# Side-chain swaps in a minibinder for endoribonuclease YbeY

The target was endoribonuclease YbeY from Clostridiaceae: MNFIEIENRQNKLDLKNEHLDLIKKTIETVLEYEKFNNPCEVNVIITDNEEIREINRQFRGIDKETDVLSFPQLEYDEGYEEEGEIEIGIEDINPESGCVVLGDMVLSLEKALEQSNEYGHSFEREIAFLVVHSMLHLLGYDHENEEDKKIMRYKEEEILNKIGLPR

The starting minibinder was: MPTERERARAVLRLLRRAAEYPRADEGLRRAARRIARMVRRGEDPSEGLREQTEYYRELARESGPFRPLLARIAKMFANALRIANL

Co-folded model of the target and the binder:
């Protein structure tokens, strides 16, 4: 059983129960898609543009708004990026939840709305997209080069299709 | 049961994660280094780990936007304390 906590820290936009269900379903779908079989703990912090800017400044040294911040906990063993193998040690388990801690994400609901309007798709699709994007980072993917970007974009679209939120 | 060597390795990895988790402040990095030296010398790190756990738990209760992230740091130290005493 996964342990997904969602904390809503903002009051500028209505975060409905349907949105909470979507976030949890999205996280579970990413884990299924990636075939990550351990019970996982993920903490989701929903915030606004002002607060995420402050977090970005304090924790990343970047004084700018952003859509999502990802704080991964897992480490790969030496040199095995191609296999993407993650060895789970005793230090990776939260004894209270019994789950492998993947990490934390901080998502600006305001930025999600702004981007949904800019990109011309639903608010719900933008929320799900940012959650997928962040989850892939928590699982060790990056997008530092063009090939990695293609891999991440492909996975993101496949997962969104499975959730019923295609382009 | 993990061996003493396995427990030490796990504790050292958690200390590194805590020190790198966000832009950890200098106080956290200094405390993590101090406790790591104790572990490498085979000394009991429990007092230091407990102090850091309590400190970050208190900070998390008092902090606004940082509360969830500070709580995560406290959990890392608490887990390290538990592992050290297995």
């Amino acid at each position: 059983m996964n342990f997904i906590e969602i904390e809503n820290r903002q009051n500028k936009l209505d975060l409905k129960n349907e949105h909470l269900d979507l976030i949890k379903k999205t996280i579970e779908t990413v884990l299924e898609y990636e075939k990550f079989n351990n019970p996982c703990e993920v903490n989701v912090i929903i915030t606004d543009n002002e607060e995420i800017r402050e977090i970005n400044r304090q924790f990343r040294g970047i004084d700018k708004e952003t859509d999502v911040l990802s704080f991964p906990q897992l480490e790969y063993d030496e040199g095995y990026e191609e296999e993407g193998e993650i060895e789970i040690g005793i230090e990776d388990i939260n004894p209270e939840s019994g789950c492998v801690v993947l990490g934390d994400m901080v998502l600006s609901l305001e930025k999600a709305l702004e981007q949904s309007n800019e990109y011309g798709h639903s608010f719900e699709r933008e929320i799900a997209f940012l959650v997928v994007h962040s989850m892939l980072h928590l699982l060790g993917y990056d997008h530092e080069n063009e090939e990695d970007k293609k891999i991440m974009r492909y996975k993101e679209e496949e997962i969104l299709n499975k959730i019923g939120l295609p382009r | 049961m993990p061996t003493e060597r396995e427990r030490a390795r796990a504790v050292l990895r958690l200390l590194r994660r805590a020190a790198e988790y966000p832009r950890a402040d200098e106080g956290l990095r200094r405390a993590a280094r101090r406790i790591a030296r104790m572990v490498r010398r085979g000394e009991d790190p429990s007092e230091g780990l407990r102090e850091q756990t309590e400190y970050y738990r208190e900070l998390a209760r008092e902090s606004g936007p940082f509360r969830p992230l500070l709580a995560r740091i406290a959990k890392m130290f608490a887990n390290a304390l538990r592992i050290a005493n297995l």

All structures and effects on binding are estimates from computation, not measurements.

## 1. L14Y, R17Y, K75R and I83F

Our calculations indicated that these swaps strongly disfavored complex formation. In the starting binder, L14 and R17 on helix 1 had respectively touched target E91 and formed salt bridges with target E75 and D92. On helix 4, I83 had rested against target I90 and E91, while K75 grazed target E41. The mutant could not be placed reliably, so crowding by the new rings was only one possible cause.

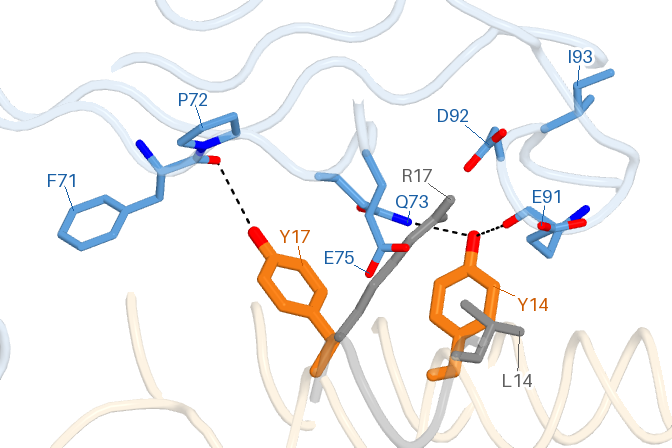
R17Y and L14Y near target E75, E91 and D92, with old side chains gray, new ones orange and target residues blue. The close-ups each come from a single predicted structure, whose polar contacts are dashed; the text follows the consensus of the predictions, so the two can differ.

## 2. R13Y, R23Y, P65S and N79Y

This mutant was predicted to be a much weaker binder than the current lead, still the starting design. On helix 1, Y13 replaced salt bridges to target E75 and E91 with packing and a hydrogen bond to the target Q73 backbone. Loop residue 23 moved from target F59 and R60 to I55 and Q58, while S65 and Y79 on helix 4 also changed partners. The whole binder shifted and its R17 lost its salt bridges, suggesting that the new contacts compensated poorly for lost charge pairing.

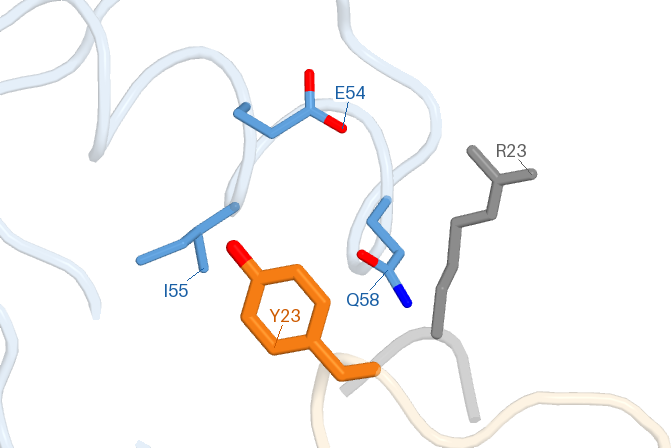
R23Y near target E54, I55 and Q58, with the old binder laid onto the new pose.

## 3. A10R, P65R, R72A and I83Y

With these swaps in place, predicted binding was far weaker than for the current lead. Binder A10 and I83 had both lain against target I90 and E91, P65 against target E51 and I55, and R72 had paired with target E41 and D104. No dependable arrangement emerged for the mutant, and no single swap could be blamed.

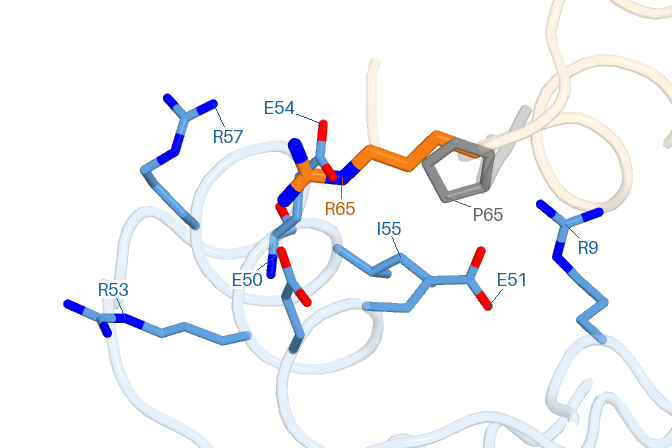
P65R near target E51, E54 and I55, with the mutant laid onto the earlier design's pose.

## 4. P65G

Modelled binding after P65G remained comparable, and the current lead was kept. Glycine gave up proline's contact with target E51 and I55 but made a backbone hydrogen bond to target R9. Although binder R67 also lost its salt bridge to target E7, the changes evidently balanced, so the proline ring appeared dispensable.

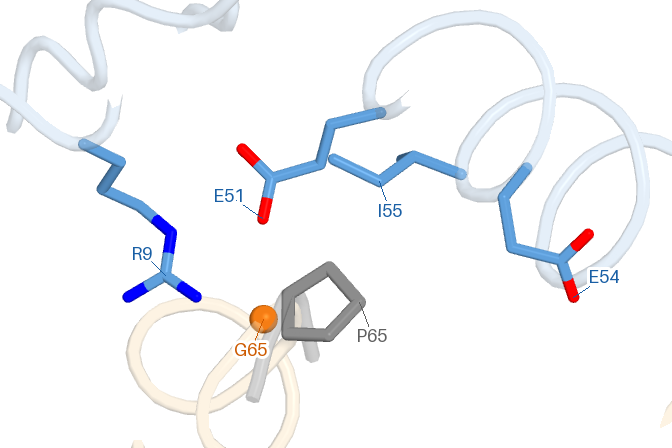
P65G near target R9, E51 and I55.

## 5. R17H

If R17H were made, binding would be expected to suffer. Histidine touched and hydrogen-bonded to target E75, but the salt bridges to target E75 and D92 were gone. Shorter than arginine and mostly uncharged, it probably could not serve this acidic patch as far as D92.

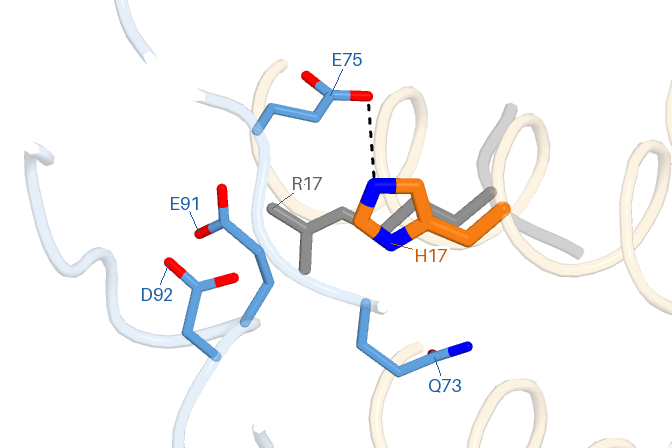
R17H near target E75 and D92.

## 6. R13E, L14K, Y21T and L86F

Our calculations indicated that this combination heavily disfavored the complex, leaving no credible binding geometry. Binder R13 and L14 had both met target E91, Y21 on helix 1 had touched target F71 and hydrogen-bonded to D104, and terminal L86 had only brushed target I90. Placing glutamate among the target's acids was a plausible liability, though it was not tested alone.

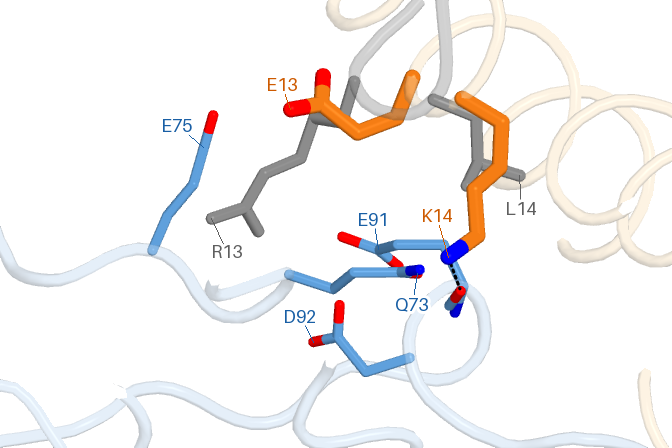
R13E and L14K near target E75, E91 and D92.

## 7. E20R and R72S

This mutant was computed to bind more strongly and became the current lead. Binder position 20, on helix 1, had no persistent contact before or after. S72 replaced arginine's salt bridges to target E41 and D104 with a hydrogen bond to D104, while binder R17, Y21 and L69 gained contacts with target Q73, the F71 backbone and D104, respectively. The smaller serine may have allowed closer seating, or R20 may have suited the acidic surroundings; the two effects were not separated.

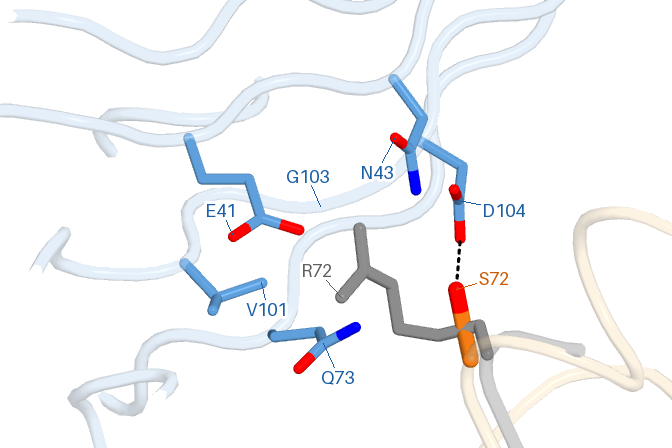
R72S near target E41, N43 and D104.

## 8. R23Y and M76L

With R23Y and M76L in place, predicted binding was weaker than for the current lead. Binder Y23 lay against target F59 as arginine had, but L76 on helix 4 scarcely reached target Q73, which methionine had contacted. Binder Y21 also lost its hydrogen bond to the target F71 backbone. Branched leucine may have fitted less well than flexible methionine, though either swap could have been responsible.

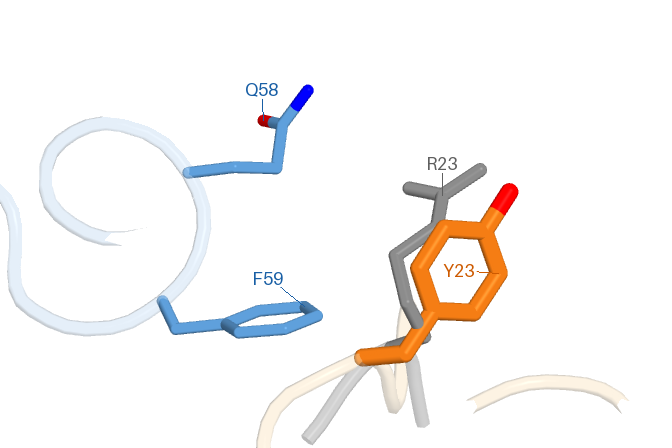
R23Y beside target Q58 and F59.

## 9. R17Y

Predicted binding after R17Y was essentially unchanged, and the current lead retained arginine. Tyrosine lay against target Q73 and E75 and replaced the salt bridge to target D92 with a hydrogen bond. Set beside the histidine result, this suggested that reaching D92 with a hydrogen-bond donor mattered more than positive charge itself.

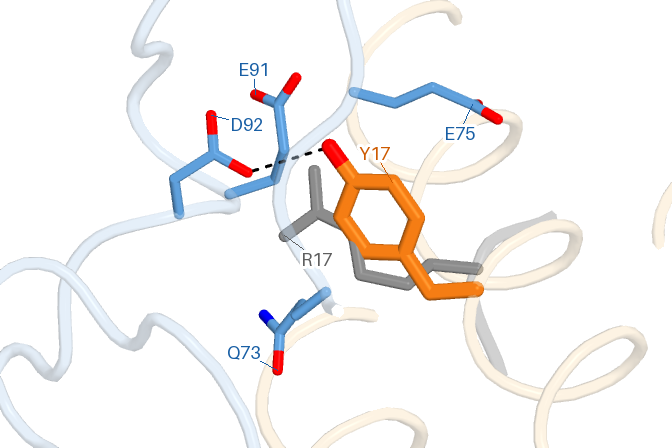
R17Y near target Q73, E75 and D92.

## 10. R13Y

Were R13Y made alone, the model suggested, binding would be severely compromised. Tyrosine touched target E75 and E91 and hydrogen-bonded to E75, but could not reproduce arginine's salt bridges to them. Unlike binder position 17, this site apparently accepted no neutral ring in place of the charge.

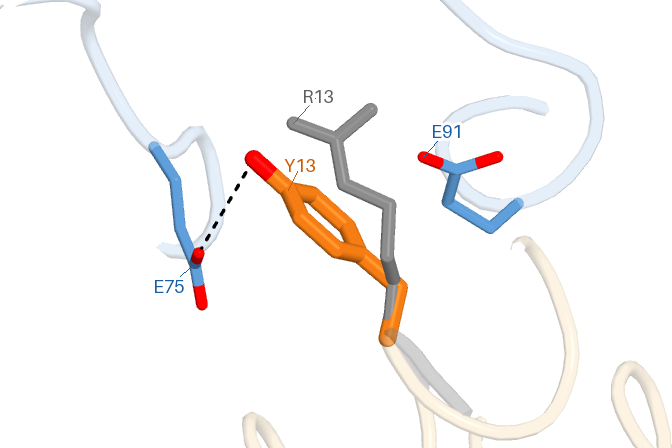
R13Y beside target E75 and E91.

## 11. R17E

Our calculations indicated that R17E disfavored complex formation. The binder lost arginine's contacts with target Q73 and its salt bridge to D92, and gained a negative charge near target E75. Repulsion probably contributed, and a carboxylate could not donate a hydrogen bond to D92.

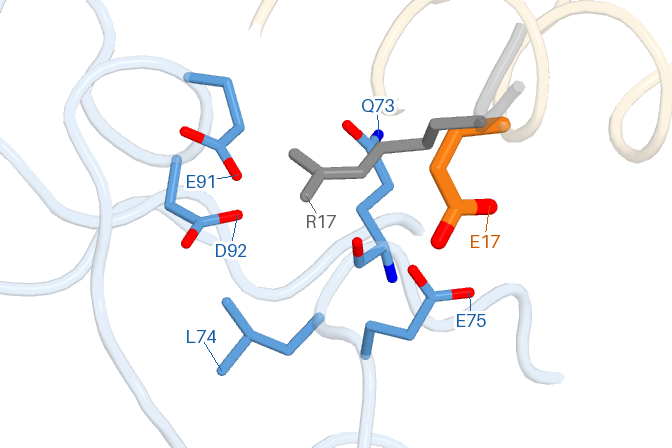
R17E near target Q73, E75 and D92.

## 12. P68I

As a variant of the current lead, P68I was a stronger binder in the model, and it was carried forward. Proline on helix 4 had touched only target I45, whereas isoleucine covered E7, N43 and I45 on the target's strands. Binder L69 now reached I45 too. The larger hydrophobic side chain probably filled space that proline had left open.

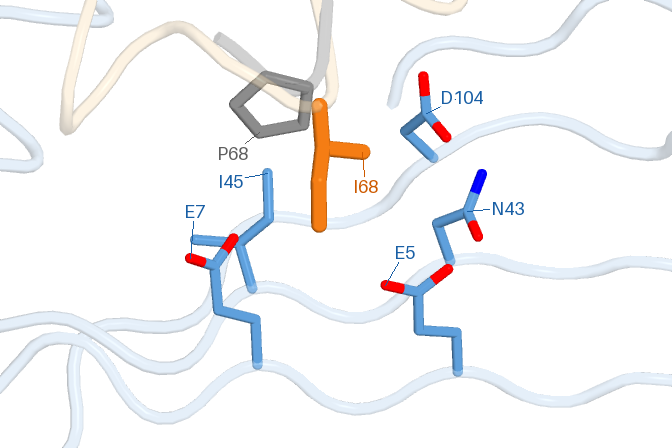
P68I against target E7, N43 and I45.

## 13. R13A

With R13A in place, computed binding was weaker than for the current lead. Alanine still touched target E91 but lost the salt bridges to target E75, D77 and E91, and binder R17 and Y21 lost hydrogen bonds to the target backbone. This again pointed to the value of the charge. Tyrosine had cost more, on an earlier lead, perhaps because it added awkward bulk as well.

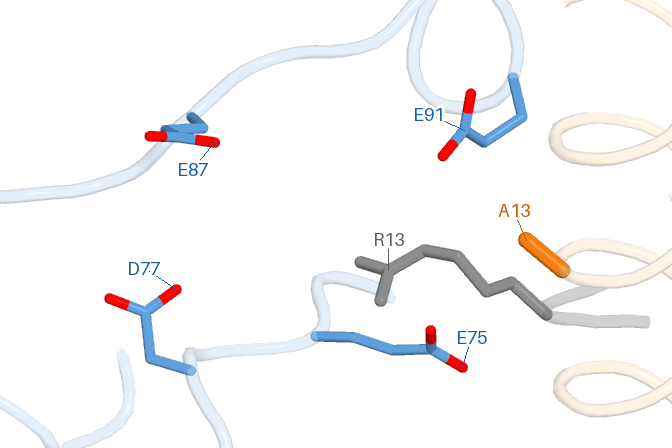
R13A near target E75, D77 and E91.

## 14. R16N, Y21I, N79V and L86M

Predicted binding deteriorated sharply after these swaps. Binder Y21 had lain against target F71 and Q73 and hydrogen-bonded to D104 and the F71 backbone; isoleucine only touched target F59. N16 lost the salt bridge to target E75, V79 exchanged a hydrogen bond to the target E91 backbone for contact with P95, and M86 made no lasting contact. Stripping away so much polar recognition probably explained the decline, although individual shares were unknown.

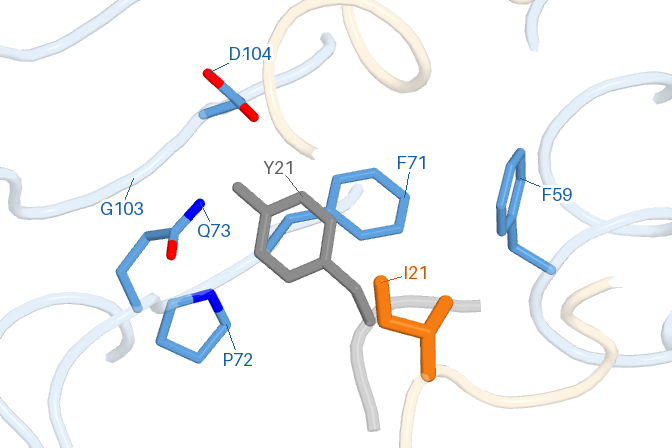
Y21I near target F59, F71, Q73 and D104.

## 15. A10L

If A10L were made, binding would be expected to fall steeply. Leucine on helix 1 met the same target residues as alanine, I90 and E91, while binder P2 lost its contact with I90. These modest changes did not explain so large an effect, but the site may have had room for only a small side chain.

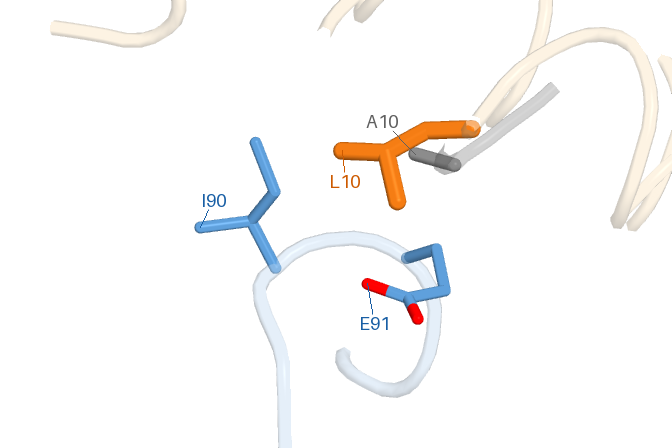
A10L against target I90 and E91.

## 16. R9I, R16L, I68M and I83F

Our calculations indicated that these swaps greatly disfavored association. On binder helix 1, I9 lost a glancing contact with target E91, and L16 lost the salt bridge to target E75. M68 kept isoleucine's partners and added target E5, while F83 remained against target I90 and E91. Binder A10 and R17 lost contacts with E91, so lost positive charge or crowding there may have been at fault.

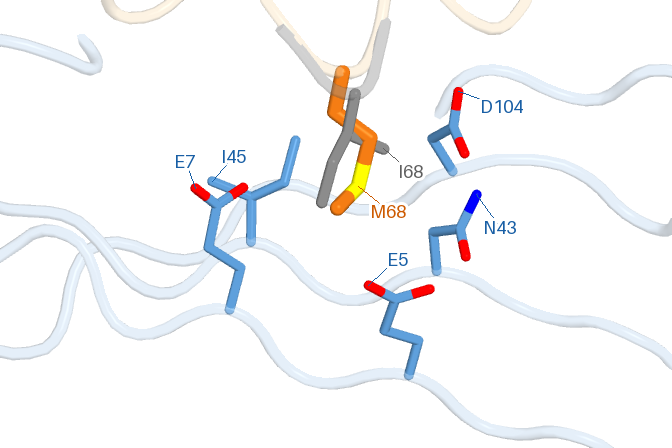
I68M near target E5, E7, N43 and I45.

## 17. P22G

The P22G mutant was predicted to be a stronger binder and became the current lead. Glycine in the loop after helix 1 largely relinquished proline's contact with target F59, but binder A24 now settled against F59 and formed a main-chain hydrogen bond with it. Removing the proline ring probably freed the loop to fit this part of the target.

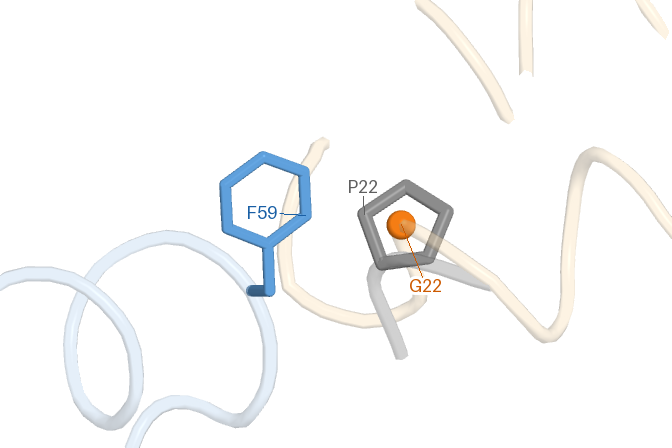
P22G beside target F59.

## 18. R5E, G22N, R23E and N79Q

With these swaps in place, predicted binding was stronger than for the current lead, and all four were kept. Binder E23 turned a like-charge encounter with target R60 into a salt bridge, and N22 restored contact with target F59, although A24 lost its hydrogen bond there. Q79 bonded to the target backbone at I90 and I93 instead of E91, while position 5 remained without a stable contact. The charge reversal was an attractive explanation, but no mutant isolated it.

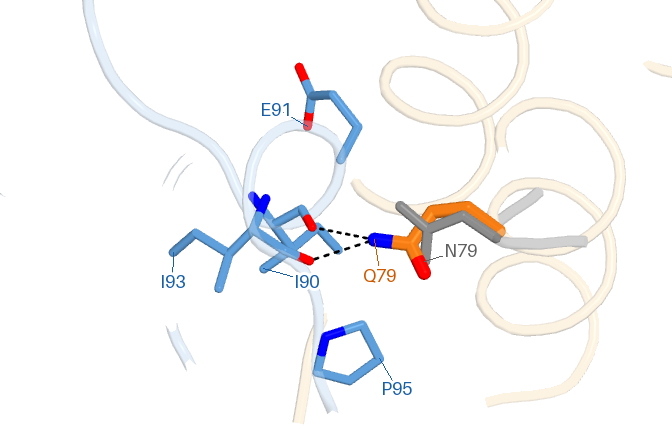
N79Q near target I90, E91, I93 and P95.

## The final design and what the target favored

The last mutant was the best overall, with far stronger predicted binding than the start. It carried R5E, E20R, P22N, R23E, P68I, R72S and N79Q: MPTEEERARAVLRLLRRAARYNEADEGLRRAARRIARMVRRGEDPSEGLREQTEYYRELARESGPFRILLASIAKMFAQALRIANL

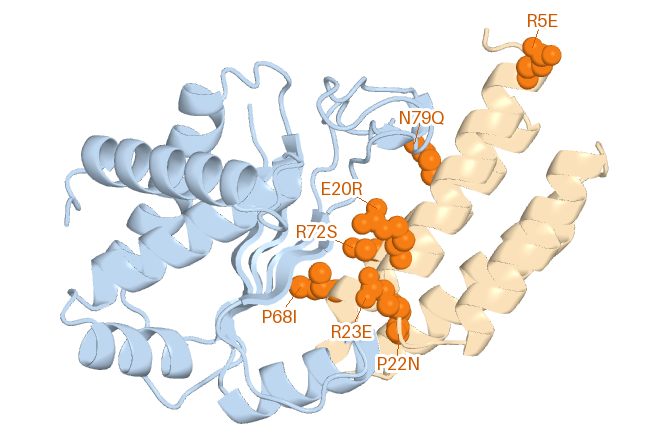
The final complex, with the target pale blue, the binder pale orange and side chains differing from the start as orange spheres.

The predictions favored a basic face on binder helix 1 opposite target E75, E91 and D92. Arginine was preferred at position 13, and position 17 appeared to need a long donor that reached D92, either arginine or tyrosine. Binder R20 also paired with target E75 in the final model. Y21 contacted target F71, Q73 and D104 extensively, though it was never replaced alone.

In the following loop, the predictions favored freedom from proline at binder position 22. The best design had glutamate at 23, facing target R60.

On helix 4, they favored isoleucine over proline at binder position 68, against target I45, with F66 and L69 providing further hydrophobic contact around target F59. The best design placed serine at 72 beside target D104, methionine at 76 against Q73, and glutamine at 79 along the target backbone, although none was tested singly.

The changes to avoid, by these predictions, were removing the charge at binder position 13, placing histidine or an acid at 17, and enlarging A10 against target I90 and E91. Aromatic replacements for I83, which faced the same target residues, were also suspect, but had appeared only in combination.